Engineer: The target is a LysM peptidoglycan-binding domain-containing protein from Tissierellia bacterium.

Target sequence: MKKKRYRITNKIRFYTFLTLTLIIGGIFTSTLLSTARAYSDPVDIPYEEVIVAEGDTLWYIAVEFTPQSYDVREMIYNIRQLNHLETVSIYPGDKIKVPIIDGKK

Starting nanobody: QVQLVESGGGLVQAEGSLRLSCLVSGDITRVYAMGWYRQAPGKQREFVARIRRNGNEQYADSVRGRFTISKDNSKKTLYLQMGSLQPEDTAVYYCRLGSPNFYWGQGTQVTVSS

In silico complex, binder last:
């Protein structure tokens, strides 16, 4: 004898729960993808490429591109992260990415 | 407070020349890098040329040899001399400083007809 599990006499409750779960999951997935894309895709972070000249230091470059309201040390940190610089050594001819800090909207 | 006023745009025939000017309010031209950017309709704004505080000049590959950037600190003016212009150079050209709270002004339209 094949017994049906329990009779879902409340199909509306079951479908409502399932629908809400899919909607919540969809919203969460979409938000997560948007966030992950922003962190994993640097094209959303505006930057300029600067060619290192003779006598440049990371400090002089950072000062030239850092808004007054922004900490130059933070800019140096951001430059190092964007360019994967484990040290502060840069050499003439290097191309470095400098974040554009355009102030707040 | 810093203001940038671009001028010198217009309509020009292919292979023609134009000179863009950017008047900078305040005496900050010796402190920051200065540059030109452009934006064609439906495209992202792109780098054109930069002059560093130490005088070093940098150009996008698409304009190297045709455009020359210069500045006059006494007039607080940045220039872009554009030569051998092609229809692909058609865009709104923007002046920029590497200064805080810098924003893109209205720009100056450059149109190159074939």
């Amino acid at each position: 004898m094949k017994k049906k599990r329990y009779r879902i006499t409340n199909k509306i409750r079951f479908y409502t729960f399932l629908t809400l779960t899919l909607i919540i999951g969809g919203i969460f997935t979409s938000t997560l993808l948007s966030t992950a894309r922003a962190y994993s895709d640097p094209v959303d972070i505006p930057y300029e490429e600067v060619i290192v000249a003779e006598g440049d230091t990371l400090w002089y470059i950072a000062v030239e591109f850092t808004p007054q309201s922004y900490d130059v040390r933070e800019m140096i940190y951001n430059i190092r992260q964007l360019n994967h610089l484990e040290t502060v050594s840069i050499y003439p001819g290097d191309k470095i990415k400098v974040p554009i800090i355009d102030g707040k909207k | 407070q810093v203001q940038l006023v671009e001028s010198g745009g217009g309509l020009v025939q292919a292979e023609g020349s134009l000179r863009l000017s950017c008047l900078v309010s305040g005496d900050i031209t010796r402190v920051y890098a200065m540059g030109w950017y452009r934006q064609a309709p439906g495209k992202q704004r792109e780098f054109v040329a930069r002059i560093r505080r130490n005088g070093n000049e940098q150009y996008a590959d698409s304009v190297r040899g045709r455009f020359t950037i210069s500045k006059d600190n006494s007039k607080k003016t940045l220039y872009l001399q554009m030569g051998s212009l092609q229809p692909e150079d058609t865009a709104v050209y923007y002046c920029r400083l590497g200064s805080p709270n810098f924003y893109w002004g209205q720009g100056t339209q450059v149109t190159v007809s074939s």

Analyst: All structures and binding effects here are predicted by computer rather than measured in a laboratory.

Engineer: Numbering each chain sequentially, what does the binder's Pro100→Glu do? This CDR3 proline rests against target Gln68.

Analyst: It is predicted to be helpful. Glu100 keeps that contact and adds a backbone-to-backbone hydrogen bond with Gln68, while binder Arg53 gains a hydrogen bond to target Tyr60. Proline lacks a backbone NH and restricts the chain, so the benefit may come from the backbone more than the charge. This mutant becomes the parent sequence.

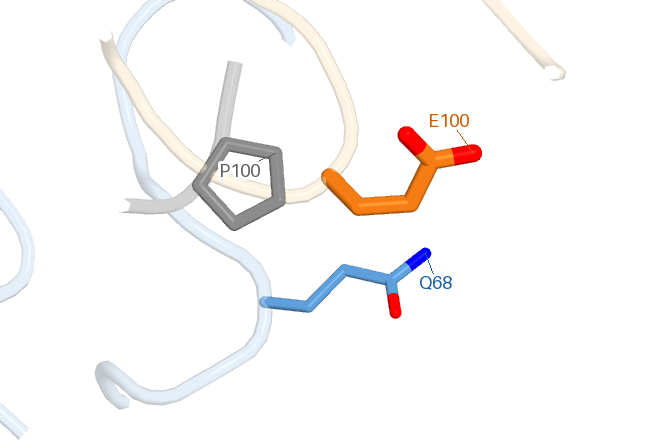
Pro100→Glu beside target Gln68, with the old side chain gray, the new one orange and the target blue. Here and below, any dashes link polar atoms that lie close in one sampled model; the text counts only contacts that most of the models share.

Engineer: What about Arg50→Tyr, Arg53→Ile, Glu100→Asp and Asn101→Arg? Arg50 forms a salt bridge with target Glu48, Arg53 bonds to target Tyr60 and Glu64, Glu100 holds target Gln68, and Asn101 has no lasting partner.

Analyst: The mutant scores far below the parent sequence and cannot be placed reliably on the target. Losing the salt bridge is a plausible cause, but no replacement is isolated.

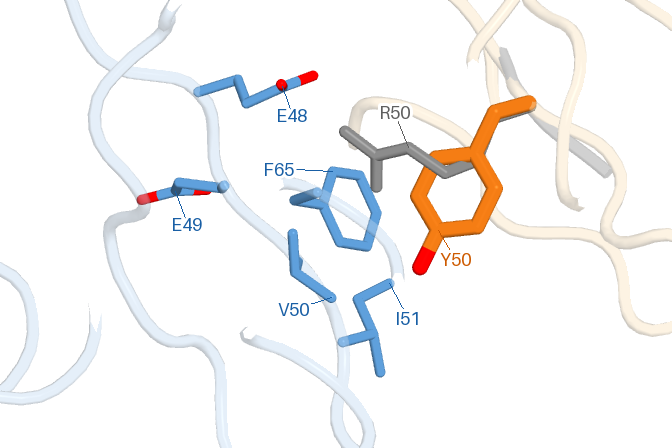
Arg50→Tyr laid onto the parent pose, near target Glu48, Glu49 and Phe65.

Engineer: And Thr29→Ser, Asn101→Tyr and Phe102→Ser? Of the old residues, only Phe102 has steady contacts, with target Phe65, Thr66 and Pro67.

Analyst: Predicted binding is reduced. The binder shifts, with Tyr101 against target Gln68, Ser102 bonding to the backbone of target Glu64 and Thr66, and Ser29 unengaged. Binder Ala33 leaves target Phe65, and binder Arg50 loses its bond to target Glu49. The new contacts apparently fail to make up for the old ones.

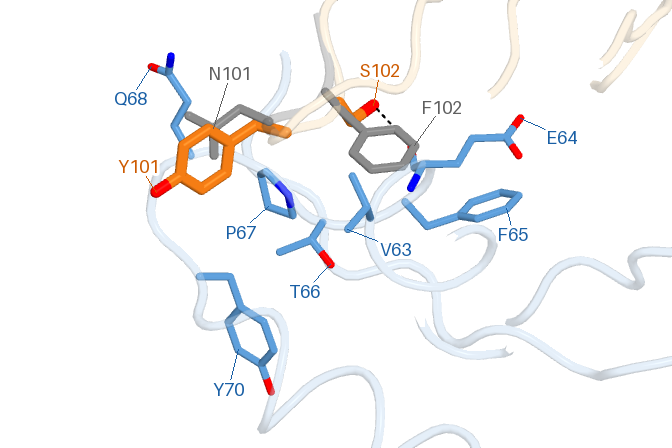
Phe102→Ser and Asn101→Tyr beside the target stretch from Val63 to Gln68.

Engineer: How does Asn101→Tyr fare alone, given that the asparagine has no steady contact?

Analyst: It is predicted to be very harmful, and no dependable complex emerges. Lost contacts cannot explain that. Perhaps the loop, as arranged in this parent sequence, cannot accommodate a large ring.

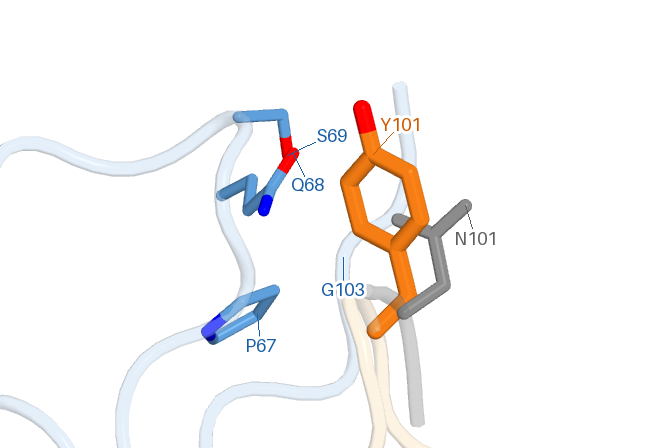
Asn101→Tyr laid onto the parent pose, near target Pro67, Gln68 and Ser69.

Engineer: And Phe102→Ser alone, replacing the ring that lies against target Phe65, Thr66 and Pro67?

Analyst: Predicted binding is greatly reduced, and the binder's position becomes uncertain. The ring probably supplies a hydrophobic anchor that nothing else in this loop replaces. It is unclear why each single replacement fares worse than the mutant containing both.

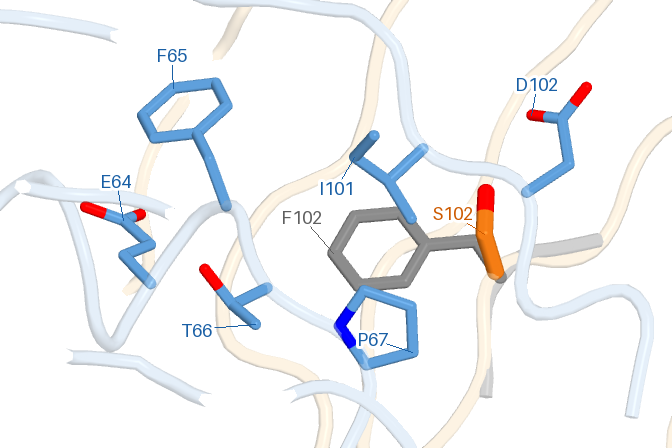
Phe102→Ser laid onto the parent pose, near target Phe65, Thr66 and Pro67.

Engineer: Take Ala33→Thr, Arg53→Gly, Gln58→Glu and Phe102→Thr. On the target, Ala33 meets Glu64 and Phe65, Arg53 meets Tyr60 and Glu64, Gln58 bonds to Ile51, and Phe102 covers Phe65 through Pro67.

Analyst: This scores far below the parent sequence, with no trustworthy pose. Removing the ring at binder position 102 may again matter, though the other replacements could contribute.

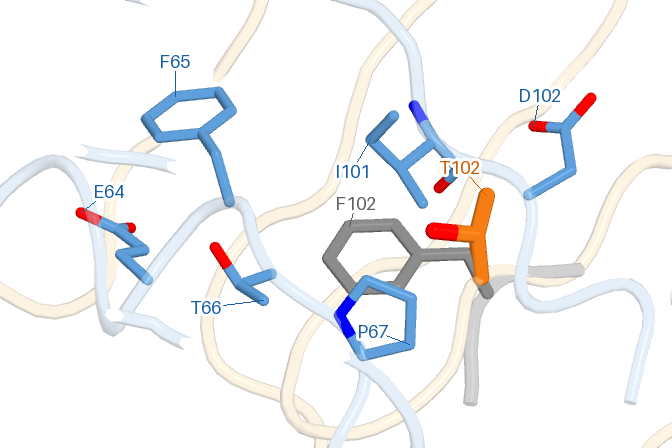
Phe102→Thr laid onto the parent pose, near target Phe65, Thr66 and Pro67.

Engineer: What about Ala33→Pro, Gly98→Ile and Phe102→Ser? Ala33 touches target Glu64 and Phe65, Gly98 has no regular partner, and Phe102 covers that same target patch.

Analyst: Predicted binding is greatly improved, and this becomes the parent sequence. Ile98 now lies against target Phe65 and Pro67, while Ser102 bonds to the backbone of target Ile101 and touches target Asp102. Binder Ser99 and Glu100 gain backbone bonds with target Gln68 and Ser69. Pro33 keeps alanine's packing without its backbone bond, and binder Arg53 releases target Tyr60.

Isoleucine probably takes over the hydrophobic job of Phe102, letting the loop settle differently. That would explain why serine is now acceptable, although no single replacement can take the credit.

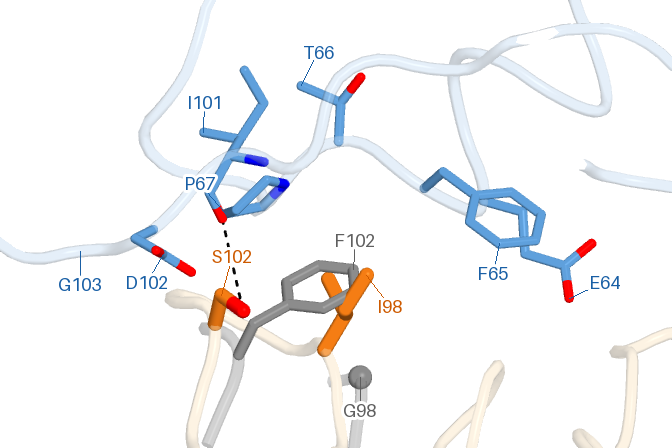
Phe102→Ser and Gly98→Ile with target Phe65, Pro67, Ile101 and Asp102.

Engineer: How do Arg30→Tyr, Val31→Ile, Asn56→Ile and Asn101→Tyr fare? The first two have no steady contacts, Asn56 grazes target Ala53, and Asn101 now hydrogen-bonds to target Ser69.

Analyst: The mutant scores above the parent sequence and takes its place. Tyr30 and Ile31 stay unengaged, while Ile56 makes a nonpolar contact with target Ala53. Tyr101 lies along target Ser69, Gly103, Lys104 and Lys105, bonding to the Lys104 backbone, and binder Ser102 gains hydrogen bonds to target Asp102. The rearranged loop seems to offer tyrosine a site it lacked earlier, though its share of the gain is not isolated.

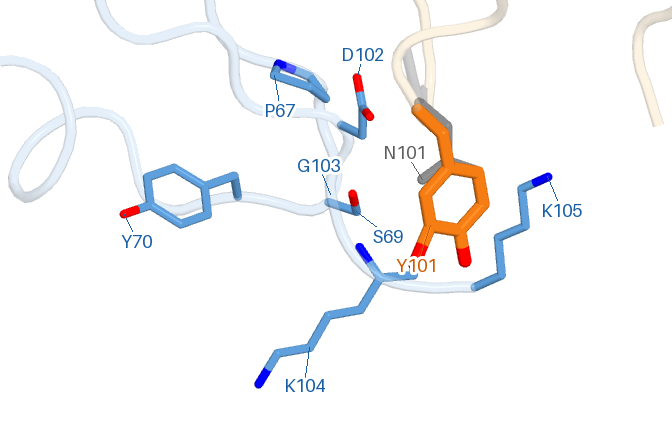
Asn101→Tyr with target Ser69, Gly103, Lys104 and Lys105.

Engineer: Consider Arg52→Asn, Arg53→Pro and Tyr101→Phe. Arg52 forms salt bridges with target Asp56 and Glu64, the Arg53 backbone bonds to that Glu64, and Tyr101 bonds to target Lys104.

Analyst: Together they are predicted to be very harmful, leaving no credible pose. Each removes something potentially useful: the arginine charge at 52, the backbone NH at 53 and the hydroxyl at 101.

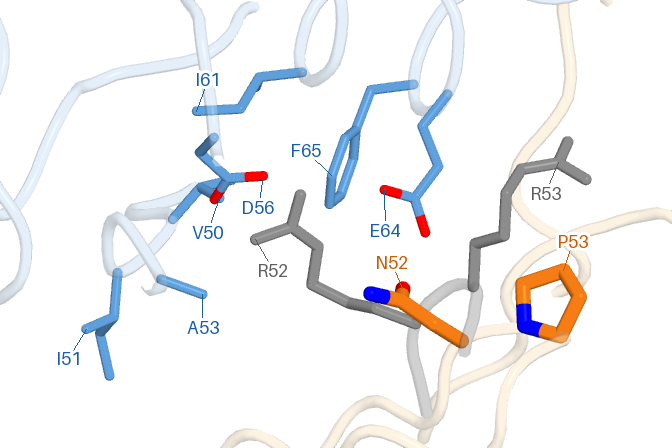
Arg52→Asn and Arg53→Pro laid onto the parent pose, near target Asp56 and Glu64.

Engineer: And Arg96→Tyr, Glu100→Leu, Tyr101→Ile and Ser102→Asp? Arg96 pairs with target Glu48, Glu100 bonds to target Gln68 and Ser69, and the other two hold the target's tail, Asp102 through Lys105.

Analyst: Predicted binding is sharply reduced. Tyr96 offers Glu48 a hydrogen bond in place of a salt bridge. Leu100 meets target Pro67 and Ile101, binder Ile101 pairs backbones with target Ile101, and binder Ser99 loses its bond to target Gln68. The binder's new Asp102 sits close to the target's Asp102, so repulsion probably adds to the cost of the lost charge pair.

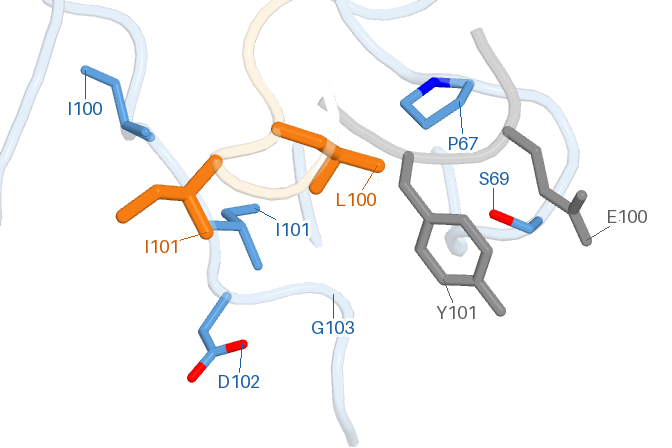
Tyr101→Ile and Glu100→Leu with target Pro67, Ser69, Ile101 and Asp102.

Engineer: What does Arg96→Glu do alone, at the salt bridge with target Glu48?

Analyst: It scores far below the parent sequence, and no reliable placement remains. An acid facing another acid likely turns attraction into repulsion, suggesting that this site favors a positive charge.

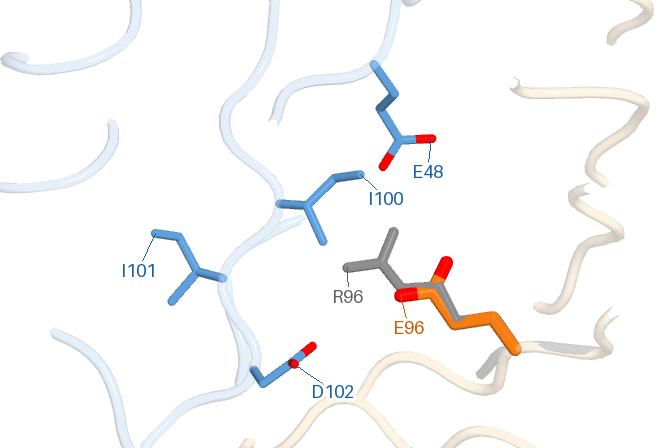
Arg96→Glu laid onto the parent pose, near target Glu48 and Asp102.

Engineer: How about Ile56→Leu, Glu100→Tyr and Tyr101→Gln? Ile56 rests on target Ala53, Glu100 bonds to target Gln68 and Ser69, and Tyr101 lines the target's tail.

Analyst: The combination is predicted to be very harmful. Leu56, Tyr100 and Gln101 only brush target Ala53, Gln68 and Pro67, respectively. Binder Arg96 loses its salt bridge, though it gains a bond to target Ile101, and binder Ile98 leaves target Pro67. The disturbance appears to spread through CDR3.

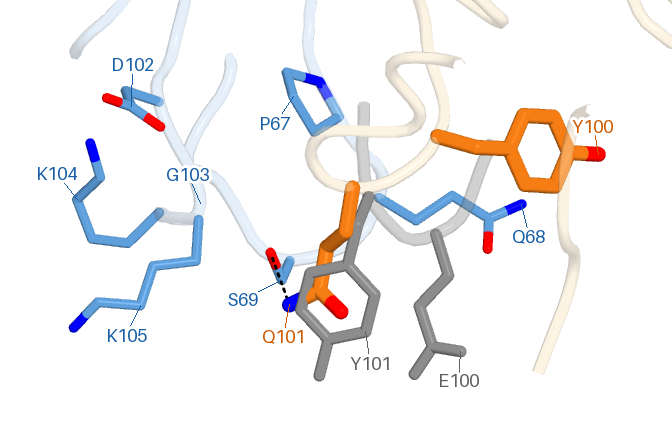
Tyr101→Gln and Glu100→Tyr with target Pro67, Gln68, Ser69 and Lys104.

Engineer: Take Arg52→Phe, Ser99→Thr, Tyr101→Met and Ser102→Arg. Arg52 pairs with target Asp56 and Glu64, while the others bond to target Gln68, Lys104 and Asp102, in that order.

Analyst: Predicted binding is heavily reduced, with no pose sure enough to read. Giving up the CDR2 salt bridges while altering CDR3 may be responsible, but the effects cannot be separated.

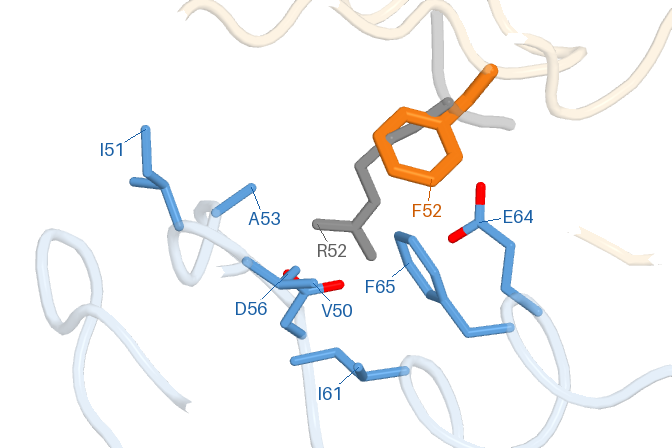
Arg52→Phe laid onto the parent pose, near target Asp56, Glu64 and Phe65.

Engineer: And Ile98→Trp, Ser99→Thr and Tyr101→Asn? Ile98 sits against target Phe65 and Pro67, Ser99 pairs backbones with target Gln68, and Tyr101 contacts target Ser69 and the tail.

Analyst: This mutant scores far below the parent sequence. Trp98 reaches target Glu48 and Phe65, bonding to the latter's backbone, but Thr99 and Asn101 make only glancing contacts. Binder Ser102 also loses its bonds to target Asp102. The bulky tryptophan may displace the loop, and asparagine probably cannot cover the surface that tyrosine does.

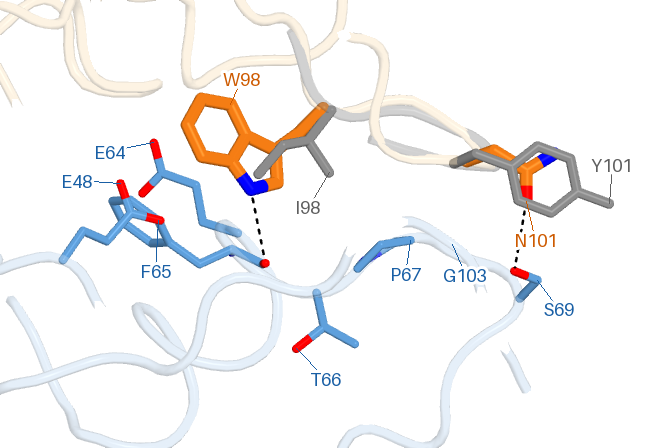
Tyr101→Asn and Ile98→Trp with target Glu48, Phe65, Pro67 and Ser69.

Engineer: What about Arg50→Lys, Ile98→Tyr, Ser99→Glu and Glu100→Ser? Arg50 contacts target Glu48, Glu49, Val50 and Phe65. Ile98 touches target Phe65 and Pro67, and the other two bond along target Gln68 and Ser69.

Analyst: They are predicted to be very harmful. Lys50 keeps the salt bridge and most of arginine's contacts, but Tyr98 trades target Pro67 for Glu48, and Glu99 and Ser100 lack the backbone bonds. Binder Tyr101 also leaves target Ser69. The cost seems to lie mainly in CDR3, although that does not establish that lysine is harmless.

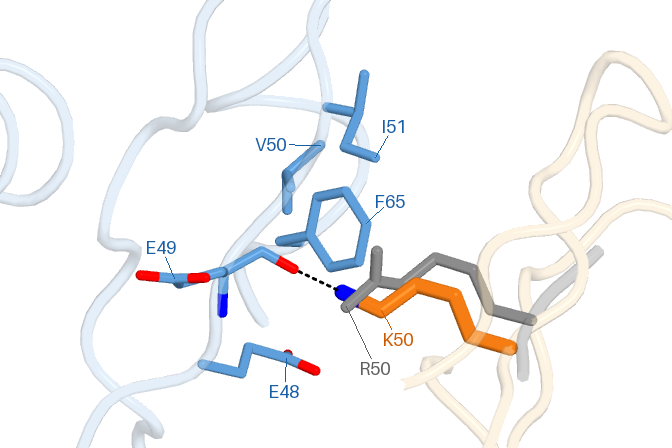
Arg50→Lys with target Glu48, Glu49, Val50 and Phe65.

Engineer: Consider Pro33→Leu, Arg52→Pro and Ile98→Arg. All three old residues touch target Phe65, and Arg52 also pairs with target Asp56 and Glu64.

Analyst: Predicted binding is greatly reduced, and the complex has no well-defined arrangement. Proline cannot form those salt bridges, and Arg98 would bring a charge to a nonpolar patch. Either could matter, as could the larger Leu33.

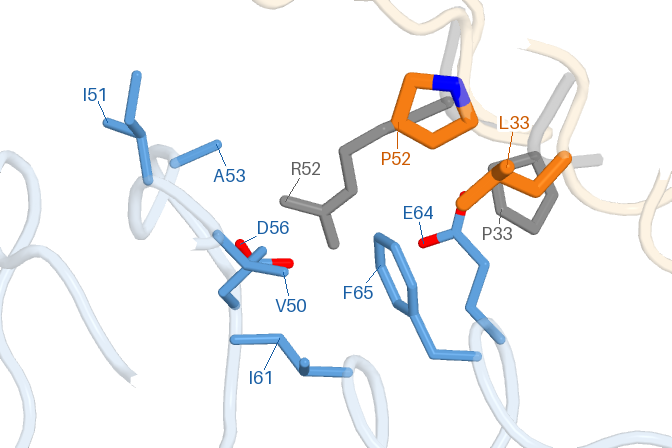
Arg52→Pro and Pro33→Leu laid onto the parent pose, near target Asp56, Glu64 and Phe65.

Engineer: How does Arg96→Tyr fare by itself, replacing the charged partner of target Glu48?

Analyst: It scores far below the parent sequence. Tyr96 only skims Glu48, and binder Ser102 exchanges its bonds to target Asp102 for the backbone of target Ile101. With both a neutral ring and an acid predicted to be harmful alone, the positive charge at binder position 96 is probably important.

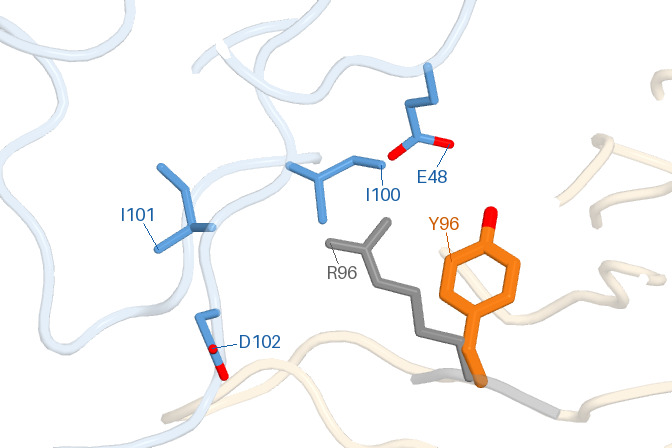
Arg96→Tyr with target Glu48, Ile101 and Asp102.

Engineer: And Arg50→Tyr, Arg96→Gly and Ser99→Asp? Both arginines pair with target Glu48, and Ser99 bonds to target Gln68.

Analyst: These are predicted to be very harmful, and the binder finds no convincing position. The likely reason is that target Glu48 loses its positive partners, though the added acid may also play a part.

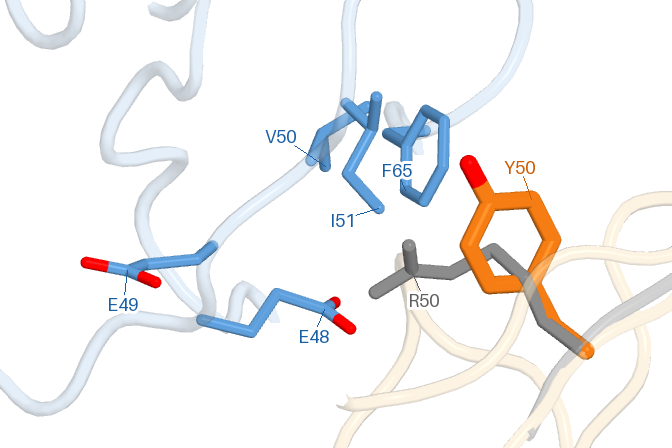
Arg50→Tyr laid onto the parent pose, near target Glu48, Val50 and Phe65.

Engineer: What about Tyr32→Gly, Arg52→Leu and Glu100→Arg? Tyr32 grazes target Glu64, Arg52 bridges target Asp56 and Glu64, and Glu100 bonds to target Gln68 and Ser69.

Analyst: Predicted binding is strongly reduced. Gly32 remains marginal, Leu52 rests against target Glu64 and Phe65 without the salt bridges, and Arg100 only brushes target Pro67 and Ser69. Packing alone seems insufficient at binder position 52, but the lost backbone bonds at 100 could matter as much.

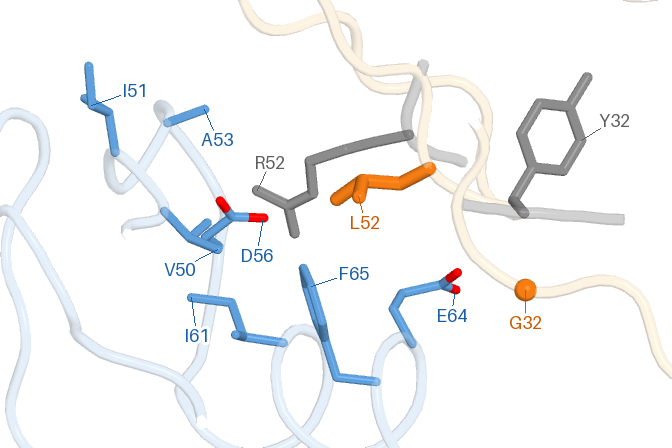
Arg52→Leu and Tyr32→Gly with target Asp56, Glu64 and Phe65.

Engineer: Which design is best overall?

Analyst: The one carrying Arg30→Tyr, Val31→Ile, Ala33→Pro, Asn56→Ile, Gly98→Ile, Pro100→Glu, Asn101→Tyr and Phe102→Ser. It scores far above the starting nanobody, and its interface is predicted with confidence.

Final sequence: QVQLVESGGGLVQAEGSLRLSCLVSGDITYIYPMGWYRQAPGKQREFVARIRRNGIEQYADSVRGRFTISKDNSKKTLYLQMGSLQPEDTAVYYCRLISEYSYWGQGTQVTVSS

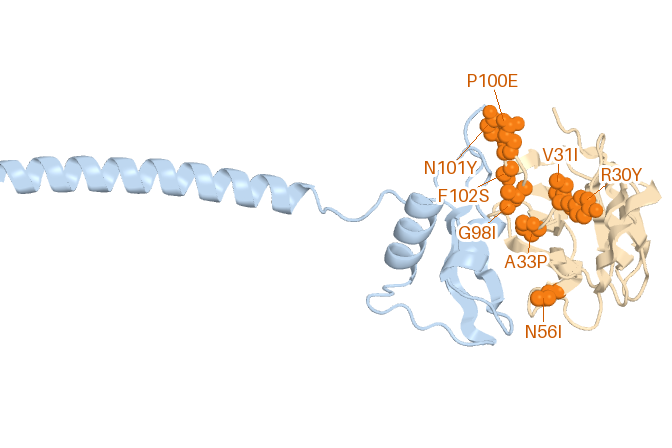
The whole final complex, with the target pale blue, the binder pale orange and the side chains that differ from the start as orange spheres.

Engineer: What does this target want from a binder?

Analyst: The predictions favor positive charges facing its acids: binder Arg50 and Arg96 at target Glu48, and binder Arg52 at target Asp56 and Glu64. The evidence is cleanest for Arg96, the only one of these replaced alone. They also favor compact nonpolar side chains, with binder Pro33 and Ile98 around target Phe65, Ile98 reaching target Pro67, and binder Ile56 on target Ala53.

In CDR3, the favored arrangement pairs the backbone of positions 99 and 100 with target Gln68 and Ser69, lays Tyr101 along the target's tail, and puts a small, polar Ser102 beside target Asp102. That tyrosine and serine appear to depend on the rest of the loop, since each is predicted to be harmful alone in the earlier parent sequence.

The predictions disfavor removing the paired arginines or uncovering target Phe65 and Pro67 without supplying another hydrophobic contact. On the weaker evidence of combined replacements, they also argue against a large ring or a charge at binder position 98, and against an acid beside target Asp102.